The target is a DUF1971 domain-containing protein from Gammaproteobacteria.

Target sequence: MWERHLDKGTQQGVYPRLSVMQGTIIYYAYTDQYSPKPTETLVIKEGEFGVFPPETWHRIEAQTEDTVFNIDFYVDPKILAEG

Starting binder sequence: SFSDASALYLTSRVKVKRDPKTGELYFEYDIIIVAFYKNGTALIYDGKNGREVYLTDKEFVKRLKRIILDHLNNKISPKESLRKIRELMEEYGQ

Co-folded model of the target and the binder:
Amino acid sequence: MWERHLDKGTQQGVYPRLSVMQGTIIYYAYTDQYSPKPTETLVIKEGEFGVFPPETWHRIEAQTEDTVFNIDFYVDPKILAEG
Amino acid sequence: SFSDASALYLTSRVKVKRDPKTGELYFEYDIIIVAFYKNGTALIYDGKNGREVYLTDKEFVKRLKRIILDHLNNKISPKESLRKIRELMEEYGQ
């Protein structure tokens, strides 16, 4: 419903984490940008999280108007270590 | 600029909102992206407020890394990480 645009996904090695604080998010994955149907569907409910694979065409959809969620990721924890 | 980064960190809190003019529903992103570079500097982009800060002061970069590590170690929430990084940005910009 909201945010229906197809996204190519993150670069290799980067796994975004989506955490639902309120409401519900539906994740749809596709084999490529032209596929008419998703190959994977994941429903993420309040208090749950999903980890999205890199380099995967996908879109997300909020199921309710009161949906609130977080998306977080980082790459290369060695640089974040005290150096 | 992000393509030259040695490390990237993204944190966000996203809400569904209704546009009062059109009635359309959309995602409102409260988002910060941080890039770290090999020379020890960092770029902070605040997508909610449309501003960025380039940190060259080593002490500020160290403080930024601590905030991010606290989030990654589950000592603070994404909401707290966003708030702390914005506070650091304001302090540096003065």
């Amino acid at each position: 419903m909201w945010e229906r645009h197809l996204d190519k996904g993150t670069q290799q090695g980067v796994y975004p984490r989506l955490s639902v604080m309120q409401g519900t998010i539906i994740y749809y994955a596709y084999t490529d940008q032209y596929s008419p149907k998703p190959t994977e569907t994941l429903v993420i409910k309040e208090g749950e999280f999903g980890v999205f694979p890199p380099e995967t065409w996908h879109r997300i959809e909020a199921q309710t108007e009161d949906t609130v969620f977080n998306i977080d990721f980082y790459v290369d924890p060695k640089i974040l270590a005290e150096g | 600029s992000f393509s030259d980064a040695s490390a990237l960190y993204l944190t966000s809190r996203v809400k569904v909102k209704r546009d009062p003019k059109t009635g359309e529903l959309y995602f409102e992103y409260d988002i910060i992206i941080v890039a770290f570079y090999k020379n020890g500097t960092a770029l902070i982009y605040d997508g909610k407020n449309g501003r960025e800060v380039y940190l060259t002061d080593k002490e500020f970069v160290k403080r930024l890394k601590r905030i991010i590590l606290d989030h990654l170690n589950n000592k603070i929430s994404p909401k707290e990480s966003l708030r702390k990084i914005r506070e650091l940005m304001e302090e540096y910009g003065q």

All structures, and the effects of every edit, are inferred from computational predictions rather than measured.

## Design 1: L25M+K62R

With L25M+K62R, the binder is predicted to bind about as well as the starting sequence. M25, on the binder's second strand, keeps the leucine's contact with target E65 but loses the one with W2. In the first helix, R62 only grazes target G83, where the lysine had no consistent partner. Both edits preserve the character of the side chain, which may be why they are tolerated. The starting sequence remains the template, meaning the best design so far, on which the next edits are made.

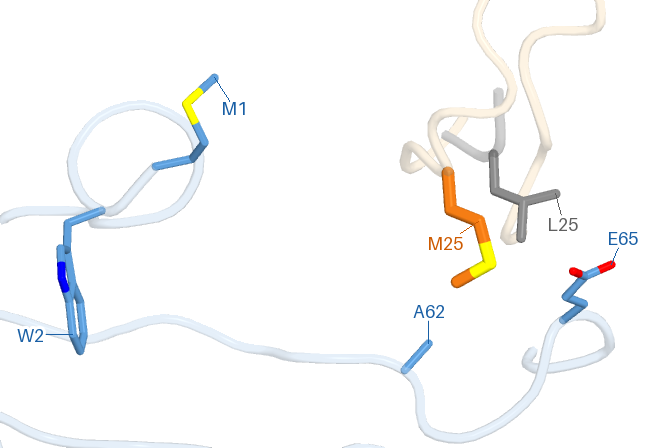
Binder edit L25M, with the old side chain in gray, the new one in orange, and target M1, W2, A62 and E65 in blue. Dashes in these pictures mark polar contacts in a single prediction; the discussion ignores those that don't recur across predictions.

## Design 2: L10F+F27L

L10F+F27L underperforms the template in the predictions and is dropped. On the binder's first strand, F10 lies against target I71 and F73 and keeps the backbone hydrogen bond to F73, as leucine did. Binder F27 had reached target E3, I60, A62 and F69, whereas L27 meets only W2 and F69. The smaller side chain probably fills this largely hydrophobic patch less well, although the two edits are not tested separately.

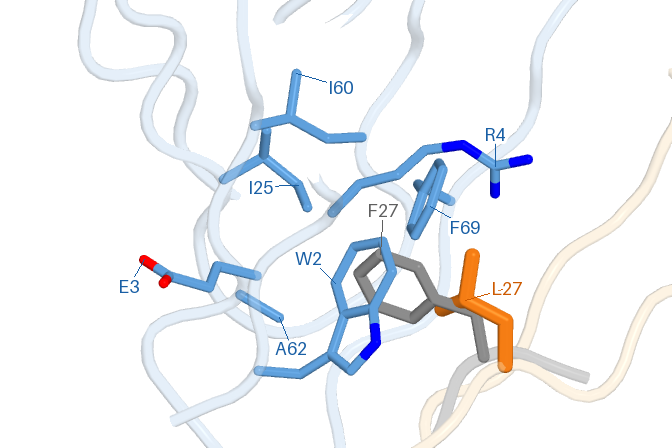
Binder edit F27L, with target residues including W2, E3, I60, A62 and F69.

## Design 3: V14I

Modeling suggests that the binder loses affinity with V14I, so the template stands. I14 preserves the backbone hydrogen bond and packing with target F69, and also reaches I71. Elsewhere, binder F27, F36 and P78 lose contact with target A62, I79 and D72, respectively. The extra methyl group may shift how the binder sits, offsetting the local gain.

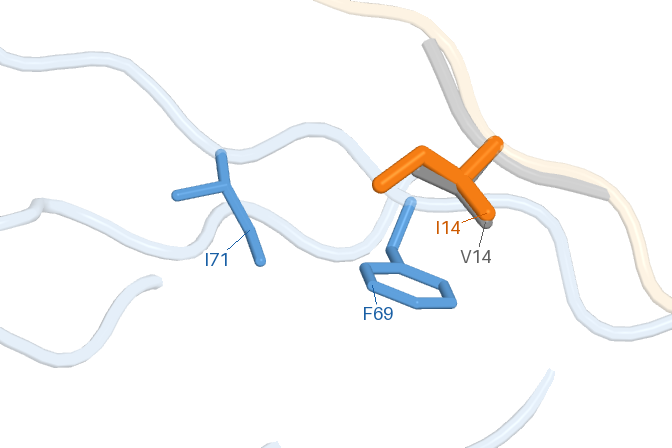
Binder edit V14I beside target F69 and I71.

## Design 4: V14M+L25K+L69V

V14M+L25K+L69V leaves the binder's predicted hold looser than the template's and is not kept. In the template, V14 rests on target F69, L25 on target W2 and E65, and L69 on target L80. The edited binder cannot be placed reliably, so its contacts are unknown. Disturbing three separate hydrophobic contacts is a plausible cause, but no single edit can be blamed.

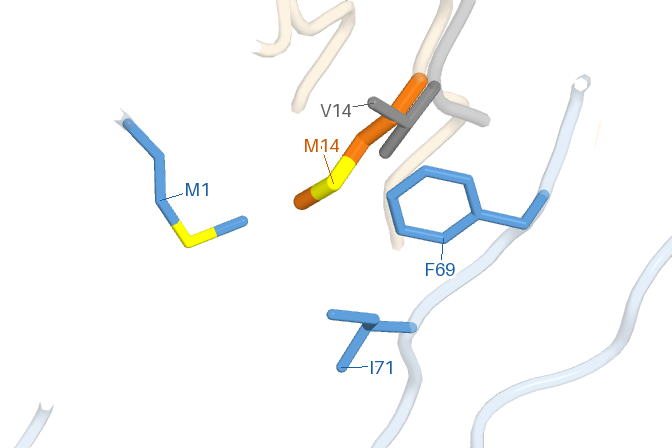
Binder edit V14M, with target M1, F69 and I71.

## Design 5: L10R+T11K

L10R+T11K is computed to be strongly unfavorable and is discarded. Binder L10 had lain against target I71 and F73 while pairing with the F73 backbone, and T11 had hydrogen-bonded to target D72. No dependable arrangement emerges for the new complex. Two long, positively charged side chains may disrupt the strand pairing here, especially as one replaces a leucine facing nonpolar residues.

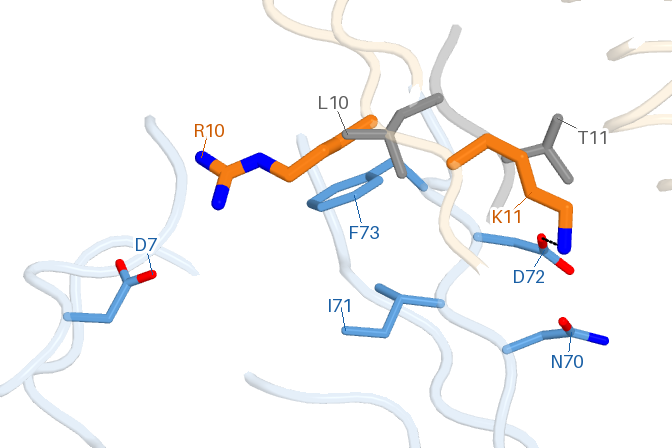
Binder edits L10R+T11K, with target D7, N70, I71, D72 and F73.

## Design 6: F27M

F27M is predicted to make the binder bind worse, and phenylalanine stays. The edit removes the ring that contacts target E3, I60, A62 and F69, and the resulting complex is too uncertain to show what methionine does instead. Together with design 2, this suggests that hydrophobicity alone is insufficient and that the patch prefers a broad, rigid aromatic side chain.

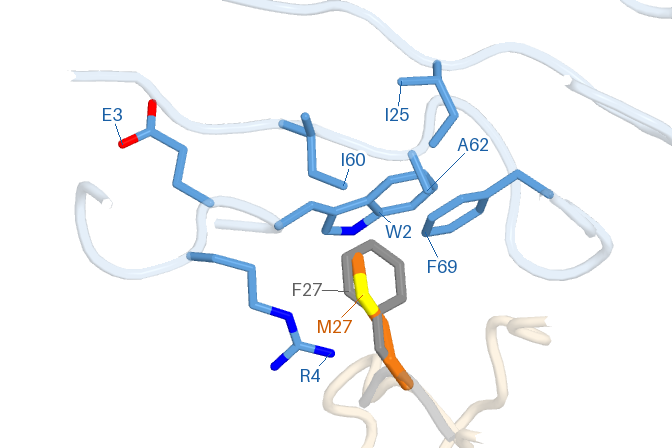
Binder edit F27M, with target residues including E3, I60, A62 and F69.

## Design 7: E24K

E24K outperforms the template in the predictions and is carried forward. Binder E24, on the second strand, had no persistent contact with the target. K24 lies along target E3 and forms a salt bridge with it, while nearby binder F27 gains contacts with target I25 and E61. The charge reversal probably helps by giving an acidic target residue a complementary partner.

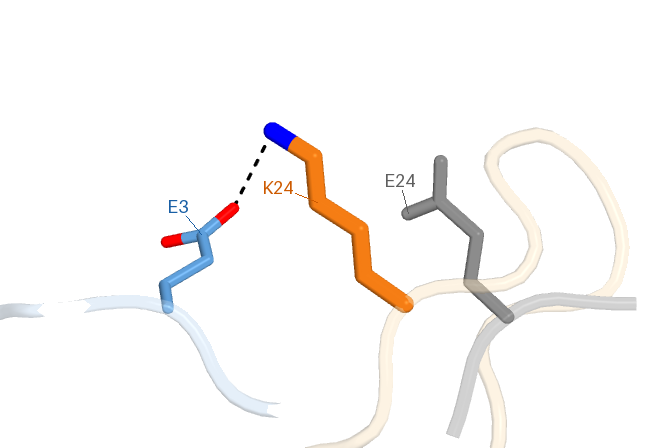
Binder edit E24K beside target E3.

## Design 8: V14I

When V14I is made on the template carrying K24, modeling again suggests a loss of affinity, and the edit is set aside. I14 adds target I71 to its F69 contacts as before. However, the salt bridge from binder K24 to target E3 disappears, as do the backbone hydrogen bond from binder S12 to target D72 and the contact of binder F27 with target I25. Added packing again seems to come at a cost elsewhere.

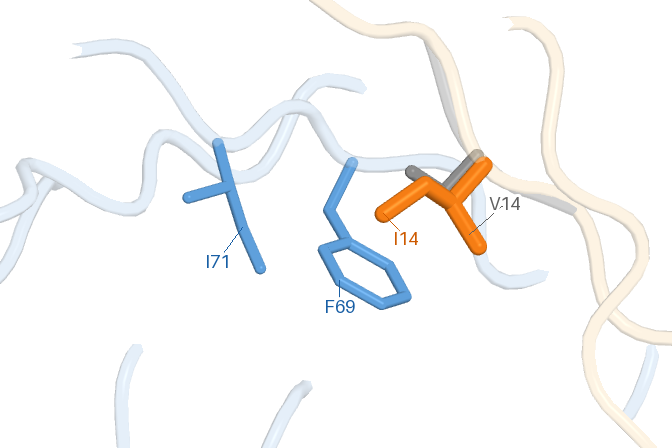
Binder edit V14I, with target F69 and I71.

## Design 9: V14I+H71R

V14I+H71R tightens the predicted hold on the target, and both edits enter the template. I14 once more touches target F69 and I71. In the first helix, H71 had simply rested against target D72; R71 forms a salt bridge with it and a backbone hydrogen bond to target R17, despite that residue's like charge. Binder Y9 also gains a hydrogen bond to D72. Only H71R distinguishes this design from design 8, so it accounts for the improvement in this background, probably through charge pairing.

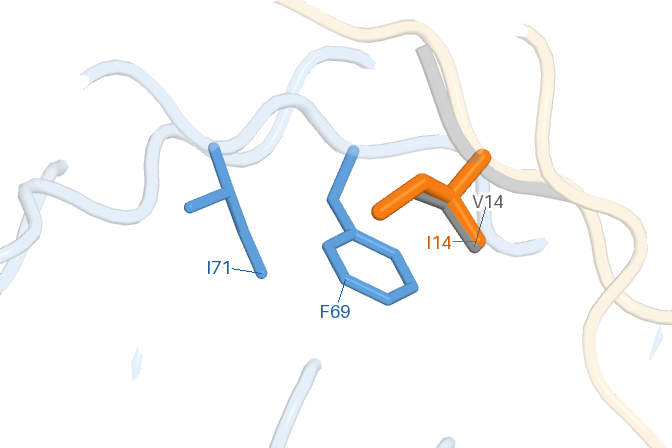
Binder edit V14I next to target F69 and I71.

## Design 10: I14V+R71K

I14V+R71K is strongly unfavorable in the predictions, and neither edit is retained. V14 gives up target I71. K71 keeps the salt bridge to target D72 and adds a hydrogen bond to N70, but loses the backbone hydrogen bond to R17 while staying near its positive charge. Since valine was preferred at position 14 earlier, the lysine is the likelier cause, perhaps because it lacks arginine's broad hydrogen-bonding group. The two positions may also depend on each other.

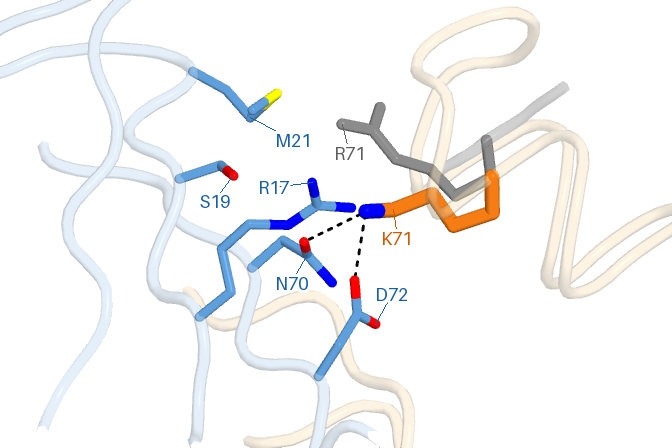
Binder edit R71K, with target R17, S19, M21, N70 and D72.

## Design 11: R13L+K79R+L82R

R13L+K79R+L82R is predicted to make the binder bind better, and this design becomes the template. L13 keeps the arginine's contact with target V68 and adds M21. In the second helix, neither edited position had a lasting contact; now R79 also lies against target M21, and R82 brushes N70. Binder T11 switches its hydrogen bond from target D72 to N70. Covering the nonpolar M21 is a reasonable explanation for the gain, though the share of each edit is unresolved.

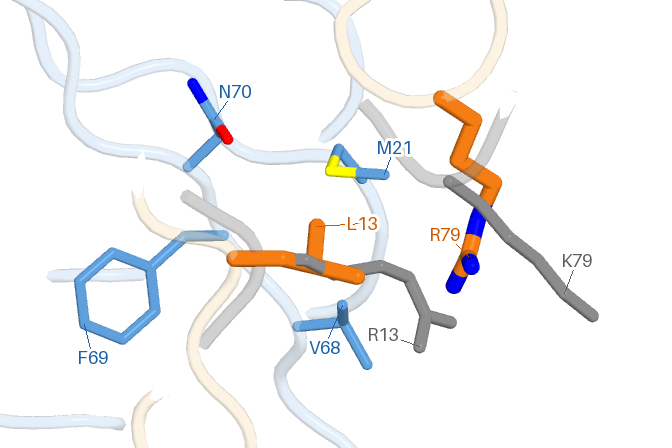
Binder edits R13L+K79R, with target M21, V68, F69 and N70.

## Design 12: R18K

R18K roughly matches the template in predicted binding and is not adopted. Lysine preserves the salt bridge to target E65, suggesting that either positive side chain serves here. Binder L8 gains contacts with target V75 and P77, while binder A7 and I68 lose theirs with target I79 and L80, respectively, with no evident net effect.

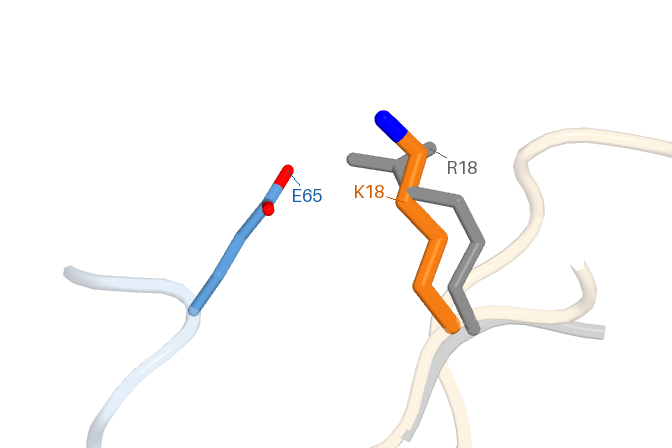
Binder edit R18K beside target E65.

## Design 13: S12L+L69M

Modeling suggests that S12L+L69M lowers affinity, so the template is unchanged. L12 keeps the serine's backbone pairing with target I71 and adds a backbone hydrogen bond to N70 and packing against F73. M69 loses the leucine's contact with target L80, and binder A7, Y9 and F27 each lose some packing. These losses may outweigh the gains at position 12, but either edit could be responsible.

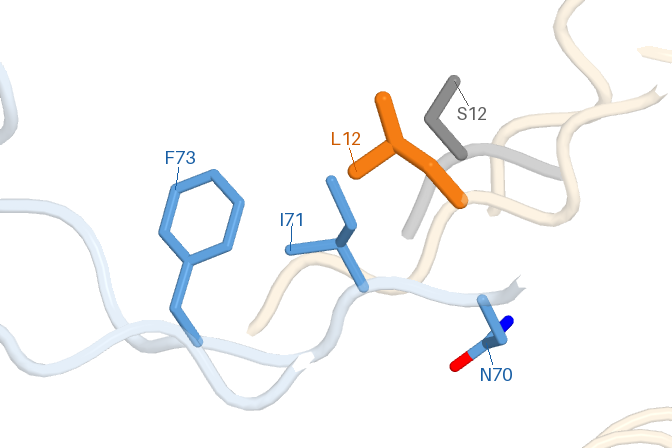
Binder edit S12L, with target N70, I71 and F73.

## Design 14: V16Y

V16Y leaves the modeled hold looser than the template's and is not carried forward. Valine sits against target W2 and E65; tyrosine keeps E65 but trades W2 for A62. Contacts with target I79 and L80 are also lost, but the same losses carry no net penalty in design 12. The likelier explanation is that the bulky ring fits this site less well than a compact, branched side chain.

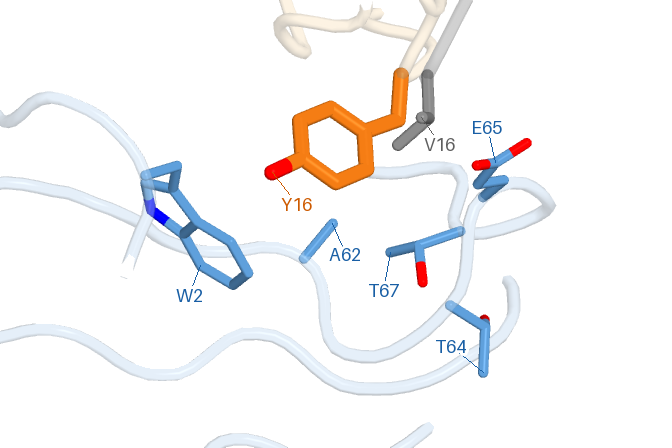
Binder edit V16Y, with target W2, A62, T64, E65 and T67.

## Design 15: Y9V+R18K

Y9V+R18K is computed to be highly unfavorable and is dropped. In the template, Y9 hydrogen-bonds to target D72 and spreads across D72, F73 and Y74, while R18 pairs with target E65. The edited binder has no trustworthy placement. Because R18K alone is about neutral, the loss points to Y9V, presumably because valine offers neither the ring's reach nor its hydroxyl group.

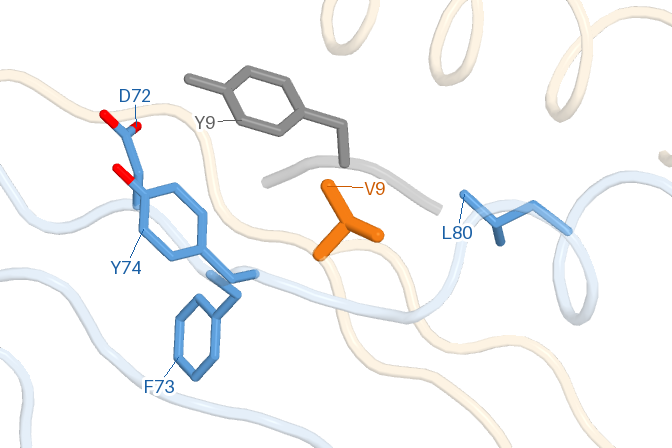
Binder edit Y9V, with target D72, F73, Y74 and L80.

## Design 16: S6N+R18K+L72I

S6N+R18K+L72I is predicted to make the binder bind far worse and is not kept. N6, like the serine, only skims the target around D76, and I72 retains the leucine's contacts with target R17 and Y74. K18 now falls short of a salt bridge with target E65. Binder Y9 loses its hydrogen bond to target D72, and binder L13 and F27 lose target M21 and A62, respectively. These scattered losses suggest a shifted fit, but the contacts do not reveal which edit causes it.

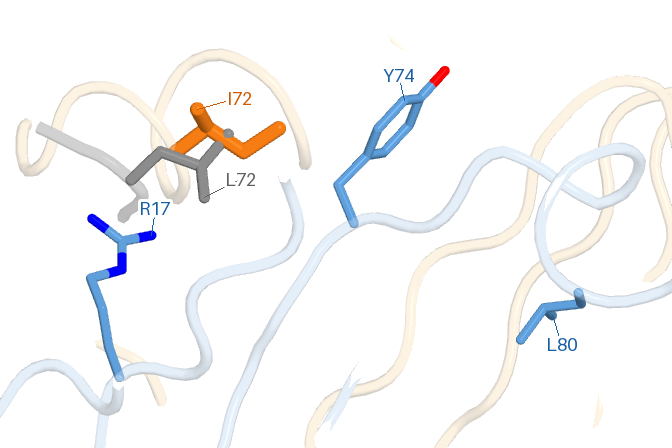
Binder edit L72I, with target R17, Y74 and L80.

## Overall best design

Design 11 is the best overall and is predicted to bind far better than the starting sequence. It carries R13L+V14I+E24K+H71R+K79R+L82R, and its interface is modeled with confidence.

Final binder sequence: SFSDASALYLTSLIKVKRDPKTGKLYFEYDIIIVAFYKNGTALIYDGKNGREVYLTDKEFVKRLKRIILDRLNNKISPRESRRKIRELMEEYGQ

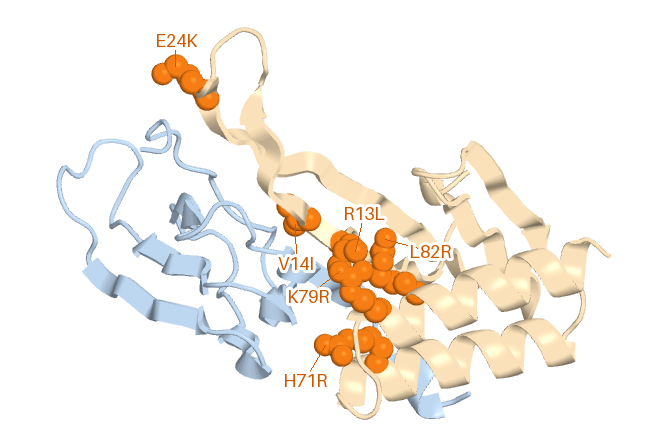
The whole final complex, with the target in pale blue, the binder in pale orange, and side chains that differ from the start as orange spheres.

## What the predictions favor

The predictions favor a binder strand that pairs with the target's own, with backbone hydrogen bonds from binder positions 8, 10, 12 and 14 to target V75, F73, I71 and F69. Along it, they favor tyrosine at 9, leucine at 10 and a compact valine at 16. Isoleucine at 14 is disfavored alone and advances only alongside R71. Further packing comes from binder F27 on the patch around target I60, A62 and F69, binder L13 and R79 on target M21, and binder F36, I68 and L69 on target L80.

They also favor positive charges opposite the target's acidic residues: lysine at 24 for E3, arginine at 71 for D72, and arginine or lysine at 18 for E65. They argue against removing the rings at binder positions 9 and 27 or placing a bulky one at 16. On the less direct evidence of combined edits, they also disfavor positive charges at 10 and 11, lysine at 71, and replacing the leucine at 69.